Scientist: What is the target?

Colleague: A bacterial protein containing a DUF1737 domain. The site is mostly a helical face, with a few neighbouring strand residues.

Scientist: Here is the target sequence: MSTRVSFATIQTTLPGGDEDHYRLSQKVAERDQQLHDYGRHGYRLANTVTVAGTEFVTVIDTLTKEDD

And the starting antibody Fv: VH: EVQLLESGGGLVQPGGSLRLTCATSGFISSGDTLSWVRQAPGKGLEWVSSYSVNGGFTYYADSVKGRFTISRDNSKSTLSLHMNSLRAEDSALYFCAKSEKDPLSDLLTSSWGQGTLVTVSS VL: DIQMTQSPSTLSASVGDRVTITCRASQSKYITVAWYQQKPGKAPKLLIYTVNKLYSGVPSRFSGSGSGTEFTLTISSLQPDDFATYYCQHRFFAIFTFGQGTKVEIK

A model of the two together, with the target as the first chain:
Amino acid sequence: MSTRVSFATIQTTLPGGDEDHYRLSQKVAERDQQLHDYGRHGYRLANTVTVAGTEFVTVIDTLTKEDD
Amino acid sequence: EVQLLESGGGLVQPGGSLRLTCATSGFISSGDTLSWVRQAPGKGLEWVSSYSVNGGFTYYADSVKGRFTISRDNSKSTLSLHMNSLRAEDSALYFCAKSEKDPLSDLLTSSWGQGTLVTVSS
Amino acid sequence: DIQMTQSPSTLSASVGDRVTITCRASQSKYITVAWYQQKPGKAPKLLIYTVNKLYSGVPSRFSGSGSGTEFTLTISSLQPDDFATYYCQHRFFAIFTFGQGTKVEIK
Repeated sequence: MSTRVSFATIQTTLPGGDEDHYRLSQKVAERDQQLHDYGRHGYRLANTVTVAGTEFVTVIDTLTKEDD
Repeated sequence: EVQLLESGGGLVQPGGSLRLTCATSGFISSGDTLSWVRQAPGKGLEWVSSYSVNGGFTYYADSVKGRFTISRDNSKSTLSLHMNSLRAEDSALYFCAKSEKDPLSDLLTSSWGQGTLVTVSS
Repeated sequence: DIQMTQSPSTLSASVGDRVTITCRASQSKYITVAWYQQKPGKAPKLLIYTVNKLYSGVPSRFSGSGSGTEFTLTISSLQPDDFATYYCQHRFFAIFTFGQGTKVEIK
């Protein structure tokens, strides 16, 4: 019996410097909220990659859900 | 640019129901959020509900939870607010609004409609 | 739940004055503030987001600042077009909380 898989992506841009700790905390909390929402809908975090820029880090989360 | 046009307001009895719609024109990104914000006569702004385009998740102010339902018809580019069990304190001008991300993923609510008036009177 | 308290409720000023409006959050965690201008019968217009970022097309006499629980909107030299009601707004992702508003009137 084959299982189909659905994918979703969350992209978050975080400040990479030390000067924005408050703003970093806010963006992490917002990402956590999105992960919780997806989790309540049957998704699991499959992988996270980061893309480092000069002053910012882009975080790309890939989520999967087994469809029935 | 994105334009928002609300409709469906009117006069309704306490305990009644009403459906507001917001026609959205222009591009809506998966990172956008669509929201309802209301303003009672002579009062300030009050957030009511939001719809996150990515994932289709919904959020409600405590004052409307269990009574209001937000939904979006992607094929017709419309946002709806189904309002049940209406009370006098729900009387307000209801605005539709769109939030977007700037290049640094900071969120901003830059697009607003002109509102549709809901009057709940006994 | 986060509450946003604006002060003053009403402010009388003359053209050319420096105007400062304050918004206080009931807690310090995860606060991000935006400022809006609203004229009677009109939709709100975004001025400032993420505490201090000026929205495109907004005149540079508007600025925002603050941290922790206290945030300010400043108009460096009030113009005739600036007589309006101003709202602060906390935002956490898709959830908003507005202050009560500050009406700026002609002195």

Colleague: All structures and binding changes here are computed, not measured. Numbering is sequential along each chain. Antibody residues carry VH or VL; unlabelled ones are the target's. Each mutant is built on and compared with the template, the best design so far.

Scientist: Take VH Tyr59→Arg/VL Lys29→Asn/VL Phe92→Tyr. VH Tyr59 hydrogen-bonds to and rests against Asp37, VL Lys29 grazes Tyr22, and VL Phe92 covers Ala29, Glu30 and Gln33. Does this hurt binding?

Colleague: Yes, it hurts predicted binding. The mutant cannot be placed reliably, so its contacts are unknown. Arginine complements Asp37 in charge, but may substitute poorly for a flat ring.

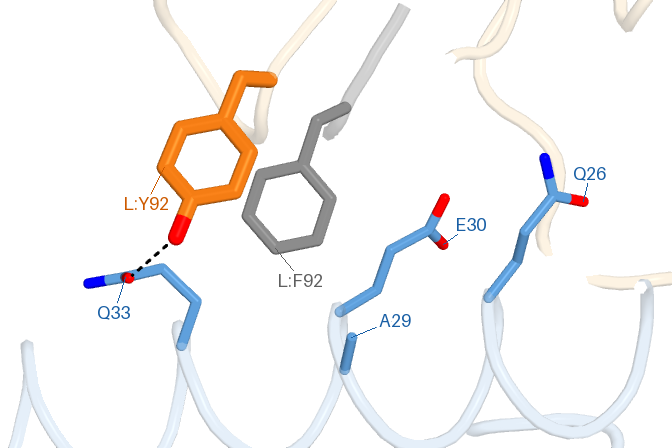
VL Phe92→Tyr near Ala29, Glu30 and Gln33, with the old side chain gray, the new one orange and the target blue. These views use one predicted model apiece and draw its polar contacts as dashes; only those that persist from model to model count as bonds in the text.

Scientist: Consider VH Phe57→His/VL Ile31→Leu/VL Phe93→Gln. VH Phe57 lies against Asp37, Tyr38 and His41. The backbones of VL Ile31 and VL Phe93 bond to Tyr22 and Glu30 respectively, and the latter's ring meets Gln34. Is this an improvement?

Colleague: No, a large predicted regression, without a trustworthy binding geometry. Making both phenylalanines polar plausibly sacrifices hydrophobic packing along the helix.

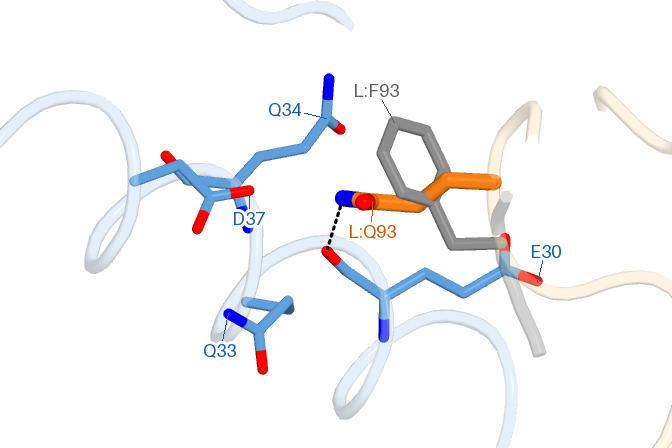
VL Phe93→Gln beside Glu30, Gln33, Gln34 and Asp37.

Scientist: In CDR-H3, VH Leu104 touches Phe56, VH Ser105 hydrogen-bonds to Thr13, and both backbones bond to Lys27. Does VH Leu104→Val/VH Ser105→Asn tighten or loosen the modelled complex?

Colleague: It tightens the modelled complex, and this becomes the template. VH Val104 keeps both contacts; VH Asn105 holds Thr13 but loses the backbone bond. A compact hydrophobe and an amide may fit better here, though the contacts show no obvious gain.

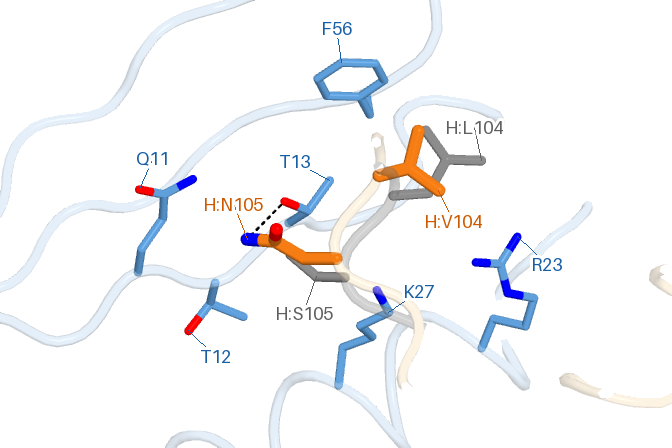
VH Leu104→Val/VH Ser105→Asn near Thr13, Lys27 and Phe56.

Scientist: The VH Gly55 backbone bonds to Tyr38, while VH Phe57 and VH Tyr59 flank Asp37. Which direction does affinity move with VH Gly55→Ala/VH Phe57→Val/VH Tyr59→Thr?

Colleague: Sharply downward in the prediction, and the complex is too uncertain to read. Short, branched side chains probably cannot cover the surface those two CDR-H2 rings span.

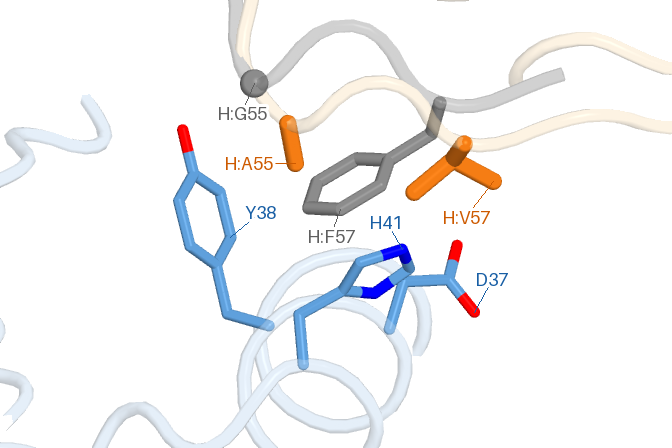
VH Gly55→Ala/VH Phe57→Val by Asp37, Tyr38 and His41.

Scientist: Which way does binding move with VH Tyr59→His/VL Lys53→Pro/VL Arg91→Tyr? VH Tyr59 holds Asp37, VL Lys53 sits near the like-charged Arg23, and VL Arg91 brushes Glu30.

Colleague: Predicted binding moves downward. VH His59 keeps the hydrogen bond but not the packing, VL Pro53 makes no lasting contact, and VL Tyr91 only skims Gln26 and Glu30. Bonds from VH Gly55 to Tyr38 and VH Asn105 to Thr13 also disappear. Relieving the repulsion apparently cannot offset these losses.

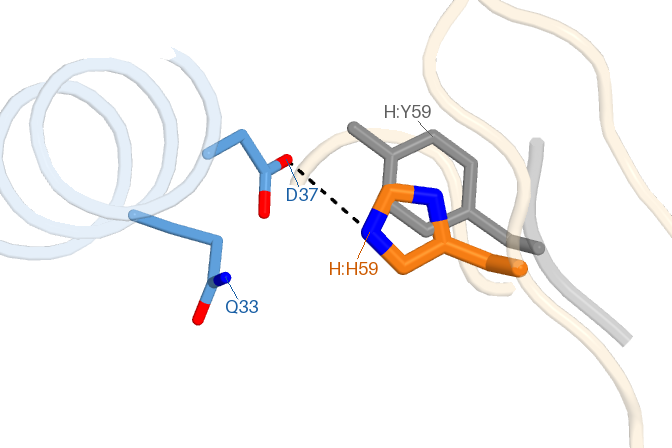
VH Tyr59→His near Gln33 and Asp37.

Scientist: VH Gly55 bonds to Tyr38, VH Val104 contacts Phe56 and Lys27, and VH Asp106 forms salt bridges with Arg23 and Lys27. Where does VH Gly55→Ala/VH Val104→Ile/VH Asp106→Asn land relative to the template?

Colleague: Below it, as computed. VH Ala55 and VH Ile104 touch Tyr38 and Phe56 respectively, without their backbone bonds. VH Asn106 manages only a hydrogen bond to Lys27, and bonds to Thr9 and Thr13 vanish. Removing the negative charge beside two basic residues is a likely cost.

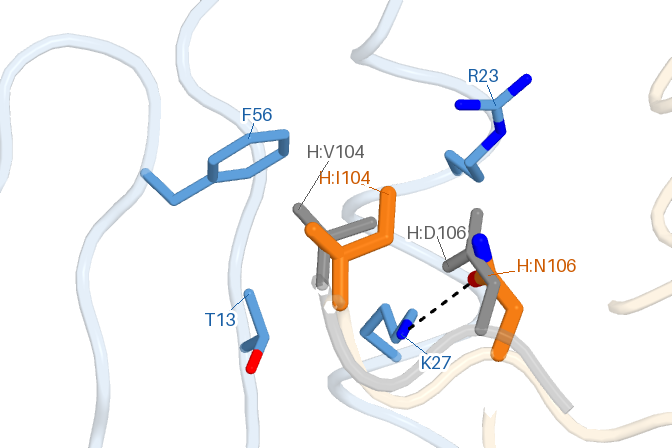
VH Val104→Ile/VH Asp106→Asn with Thr13, Arg23, Lys27 and Phe56.

Scientist: Does VH Leu108→Lys/VL Ile31→Thr/VL Ile95→Tyr hurt binding? Of these, only VL Ile31 consistently contacts the target, through a backbone bond to Tyr22.

Colleague: No, it is predicted to help, and the template takes all three mutations. VL Thr31 keeps that bond, the other two stay off the target, and VL Phe93 gains contact with Gln33. The benefit may be indirect, through loop shape.

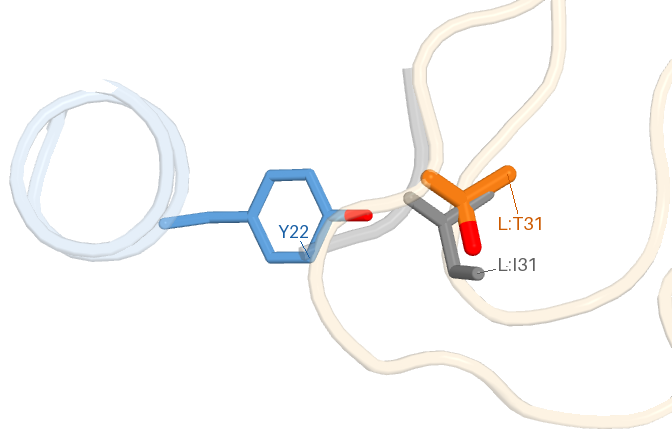
VL Ile31→Thr next to Tyr22.

Scientist: VH Asn54 hydrogen-bonds to Tyr38 and the Thr9 backbone, VH Tyr59 holds Asp37, and VL Tyr30 spans Ser25, Gln26 and Ala29. Does VH Asn54→Gln/VH Tyr59→Asn/VL Tyr30→Phe represent an improvement?

Colleague: No, predicted binding is far weaker. VH Gln54 preserves both bonds, but VH Asn59 loses Asp37 and VL Phe30 retains only Ala29. Backbone bonds to Tyr38 and Glu30 go too. I suspect the tyrosines matter, each combining a broad ring with a polar tip.

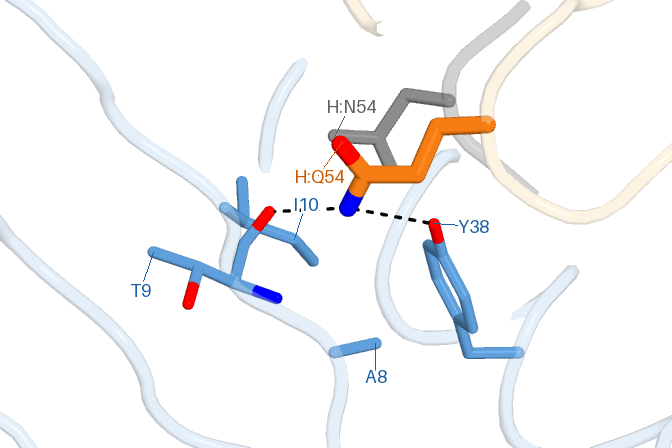
VH Asn54→Gln near Thr9, Ile10 and Tyr38.

Scientist: VH Leu107 has no persistent contact, VL Thr31 bonds to Tyr22, and VL Phe93 engages Glu30, Gln33 and Gln34. Does VH Leu107→Pro/VL Thr31→Pro/VL Phe93→Ala tighten or loosen the complex?

Colleague: It loosens the modelled complex. VH Pro107 stays clear, and VL Pro31, which lacks a backbone NH, touches Tyr22 without bonding. VL Ala93 hardly reaches Gln33, and a salt bridge from VL Arg91 to Glu30, present in this template, breaks. Losing the ring probably contributes, as may the stiff prolines.

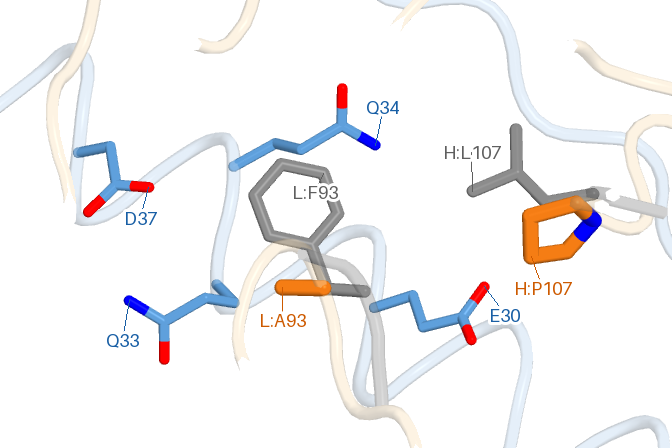
VL Phe93→Ala/VH Leu107→Pro, shown with Glu30, Gln33, Gln34 and Asp37.

Scientist: Where does affinity go with VH Gly55→Ser/VL Ser28→Leu/VL Phe92→Tyr? The first two positions make backbone bonds to Tyr38 and Tyr22 respectively, and VL Phe92 covers Ala29, Glu30 and Gln33.

Colleague: Nowhere; predicted affinity stays about level, and the template stands. VH Ser55 leans on Tyr38, VL Leu28 disengages, and VL Tyr92 keeps only Gln33. VL Tyr30 trades Ala29 for Tyr22, and VL Phe93 loses its bond to Glu30. These backbone bonds seem dispensable here, and tyrosine at VL 92 looks tolerable.

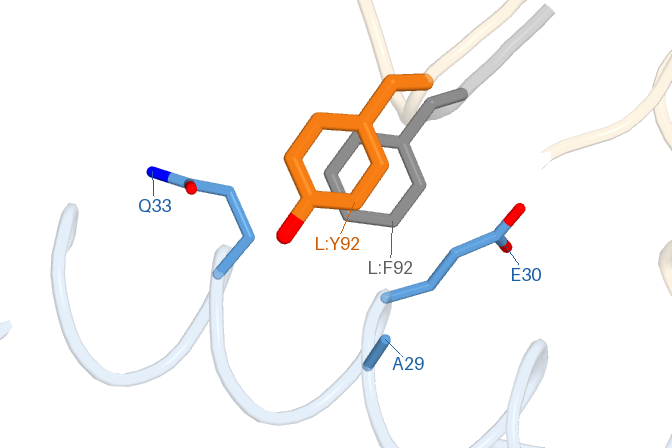
VL Phe92→Tyr against Ala29, Glu30 and Gln33.

Scientist: VH Asn54 links Thr9 and Tyr38, VH Tyr59 holds Asp37, and VL Tyr30 lies over Ser25, Gln26 and Ala29. Which direction does binding move with VH Asn54→Tyr/VH Tyr59→Asp/VL Tyr30→Glu?

Colleague: Steeply downward in the model, with no dependable placement. Two rings become acids on a face already carrying Glu30 and Asp37, so repulsion could compound lost packing. VH Tyr54 may also be too bulky.

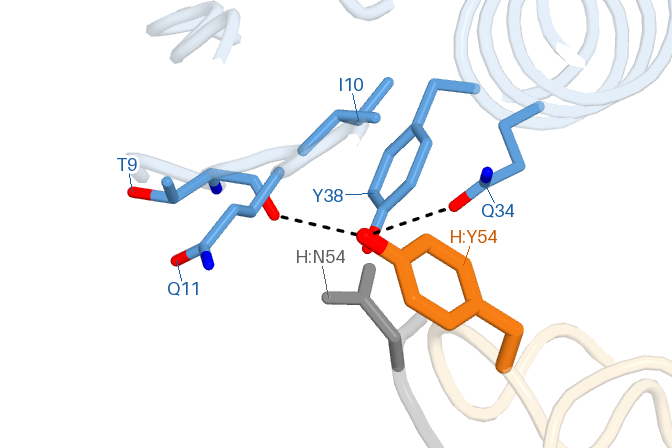
VH Asn54→Tyr near Thr9, Gln11, Gln34 and Tyr38.

Scientist: Where does VL Tyr30→Ile/VL Phe93→Ile land against the template? VL Tyr30 covers Ser25, Gln26 and Ala29; VL Phe93 covers Glu30, Gln33 and Gln34.

Colleague: Below it, by prediction. VL Ile30 reaches only Ala29. VL Ile93 touches all three partners but loses the backbone bond to Glu30, and VH Tyr59 no longer rests on Asp37. Hydrophobicity alone seems insufficient; the rings' breadth probably counts.

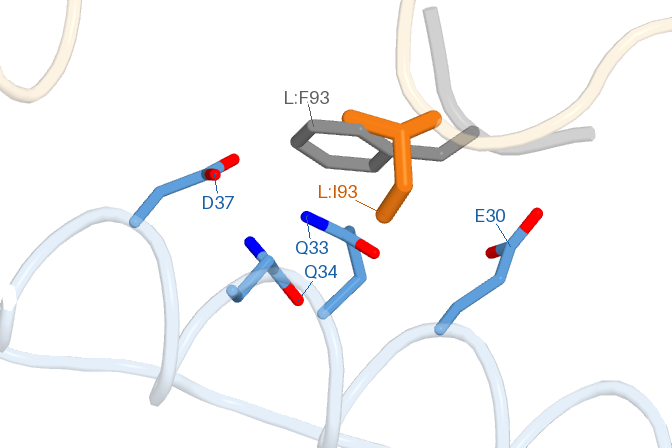
VL Phe93→Ile alongside Glu30, Gln33, Gln34 and Asp37.

Scientist: VH Asn54 bonds to Thr9 and Tyr38, VL Thr31 to Tyr22, and VL Thr32 to Gln26. Does VH Asn54→Ser/VL Thr31→His/VL Thr32→Leu hurt binding?

Colleague: Yes, predicted binding suffers. VL His31 adds a backbone bond to Gln26, but VL Leu32 merely touches that residue and VH Ser54 keeps only Tyr38. Backbone bonds to Tyr38 and Lys27 also drop out. Serine may be too short to bridge strand and helix, and leucine has no hydroxyl for Gln26.

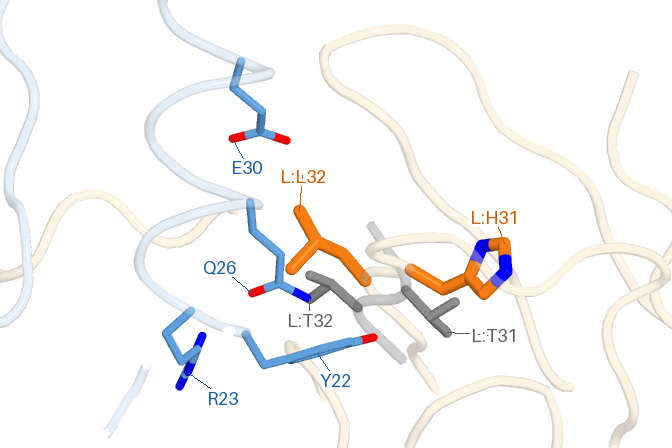
VL Thr31→His/VL Thr32→Leu near Tyr22, Arg23 and Gln26.

Scientist: Is VL Thr50→Lys/VL Arg91→Tyr/VL Phe93→Ala an improvement? VL Thr50 grazes Arg23, VL Arg91 pairs with Glu30, and VL Phe93 lies over Glu30, Gln33 and Gln34.

Colleague: No, a large computed regression, leaving the binding mode unresolved. It removes a charge partner and a ring around Glu30 while placing a positive charge near Arg23; any of these could contribute.

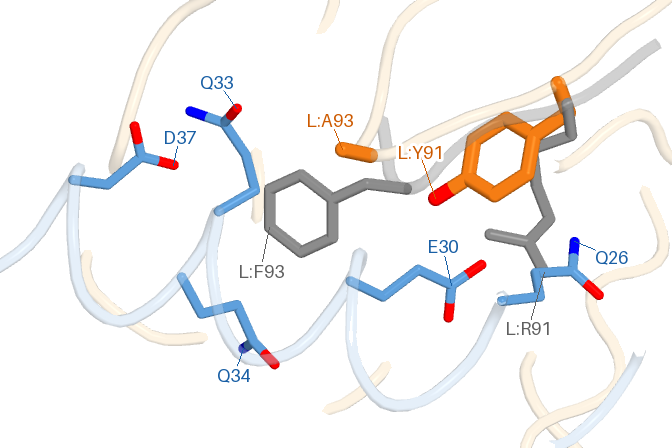
VL Arg91→Tyr/VL Phe93→Ala around Gln26, Glu30, Gln33 and Gln34.

Scientist: VH Thr33 and VH Val53 make no stable contact, and VH Lys101 now only brushes Gln11. Does VH Thr33→Val/VH Val53→Leu/VH Lys101→Gln tighten or loosen the complex?

Colleague: It tightens the modelled complex and becomes the template. None of the new residues holds the target. Elsewhere, VH Val104 gains Thr13 and VL Thr50 settles against Arg23, while one contact each with Lys27 and Gln33 fades. Better loop support is possible, but the contacts leave the cause unclear.

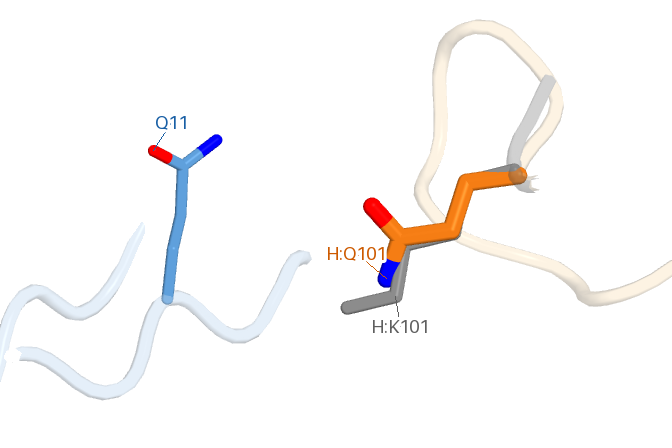
VH Lys101→Gln near Gln11.

Scientist: Which way does affinity move with VH Tyr59→Phe/VH Asp106→Asn/VL Phe92→Arg? VH Tyr59 bonds to Asp37, VH Asp106 pairs with Arg23 and Lys27, and VL Phe92 covers Ala29, Glu30 and Gln33.

Colleague: Far downward, as predicted, and no credible complex emerges. A hydroxyl, a negative charge and a ring disappear together, probably weakening three separate anchors.

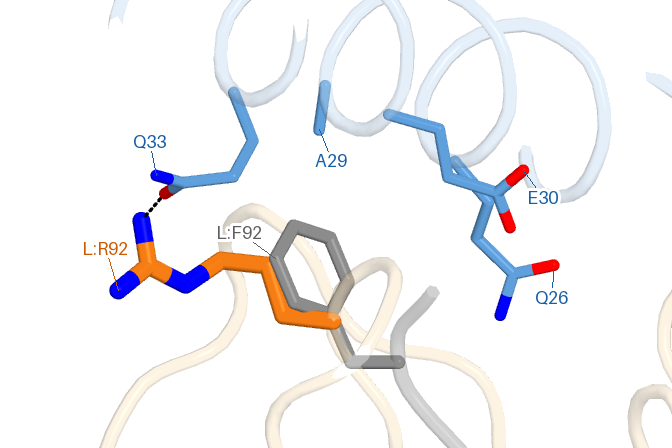
VL Phe92→Arg by Gln26, Ala29, Glu30 and Gln33.

Scientist: VH Asp106 bridges Arg23 and Lys27, and VL Thr50 rests against Arg23. Where does binding go with VH Asp106→Phe/VL Thr50→Asn?

Colleague: Downward in the prediction. VL Asn50 and the unchanged VL Asn52 gain hydrogen bonds to Arg23, but VH Phe106 just lies against Lys27, and VL Arg91 releases Glu30. Neutral hydrogen bonds apparently fail to replace the salt bridges.

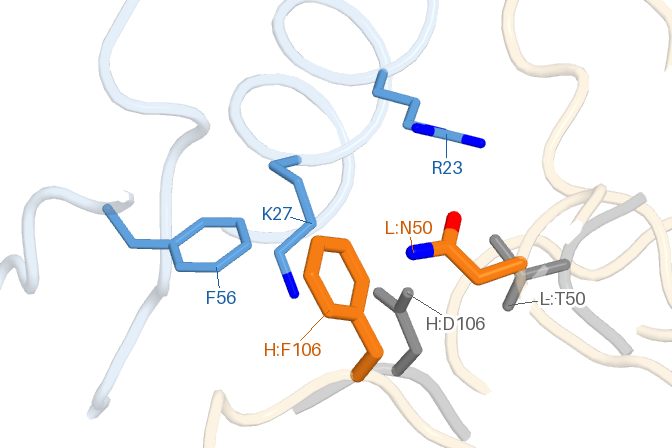
VH Asp106→Phe/VL Thr50→Asn with Arg23, Lys27 and Phe56.

Scientist: Which design is best overall?

Colleague: The template carrying VH Thr33→Val/VH Val53→Leu/VH Lys101→Gln/VH Leu104→Val/VH Ser105→Asn/VH Leu108→Lys/VL Ile31→Thr/VL Ile95→Tyr. It is predicted to bind far better than the start, with moderate confidence in its interface.

Its sequence is: VH: EVQLLESGGGLVQPGGSLRLTCATSGFISSGDVLSWVRQAPGKGLEWVSSYSLNGGFTYYADSVKGRFTISRDNSKSTLSLHMNSLRAEDSALYFCAKSEQDPVNDLKTSSWGQGTLVTVSS VL: DIQMTQSPSTLSASVGDRVTITCRASQSKYTTVAWYQQKPGKAPKLLIYTVNKLYSGVPSRFSGSGSGTEFTLTISSLQPDDFATYYCQHRFFAYFTFGQGTKVEIK

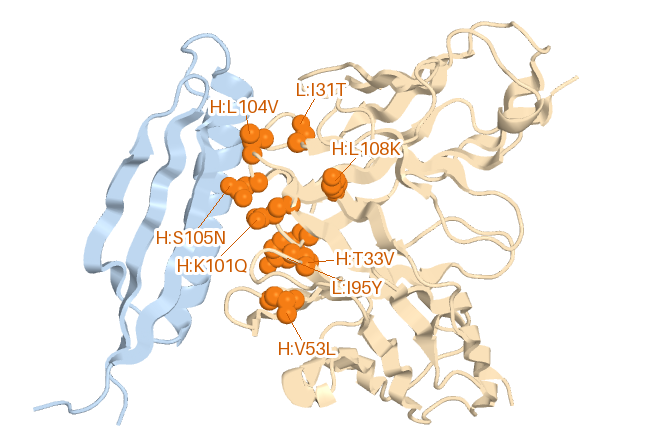
The final complex, with the target pale blue, the antibody pale orange and the mutated side chains as orange spheres.

Scientist: What does this target want from a binder?

Colleague: The predictions favor aromatic rings along the helical face: VH Phe57 and VH Tyr59 around Asp37, VL Tyr30 over Ser25, Gln26 and Ala29, and VL Phe92 and VL Phe93 around Glu30. They favor complementary charges, with VH Asp106 facing Arg23 and Lys27, and VL Arg91 facing Glu30. Compact polar residues supply hydrogen bonds: VH Asn54 to Thr9 and Tyr38, VH Asn105 to Thr13, and VL Thr32 to Gln26. VH Val104 provides a small hydrophobe against Phe56.

They argue against shrinking those rings, neutralizing those charges, or placing like charges near Arg23 or Asp37. The predicted gains come from modest mutations at the interface and from residues just off it. Since mutations always come in groups, each position's role remains an inference.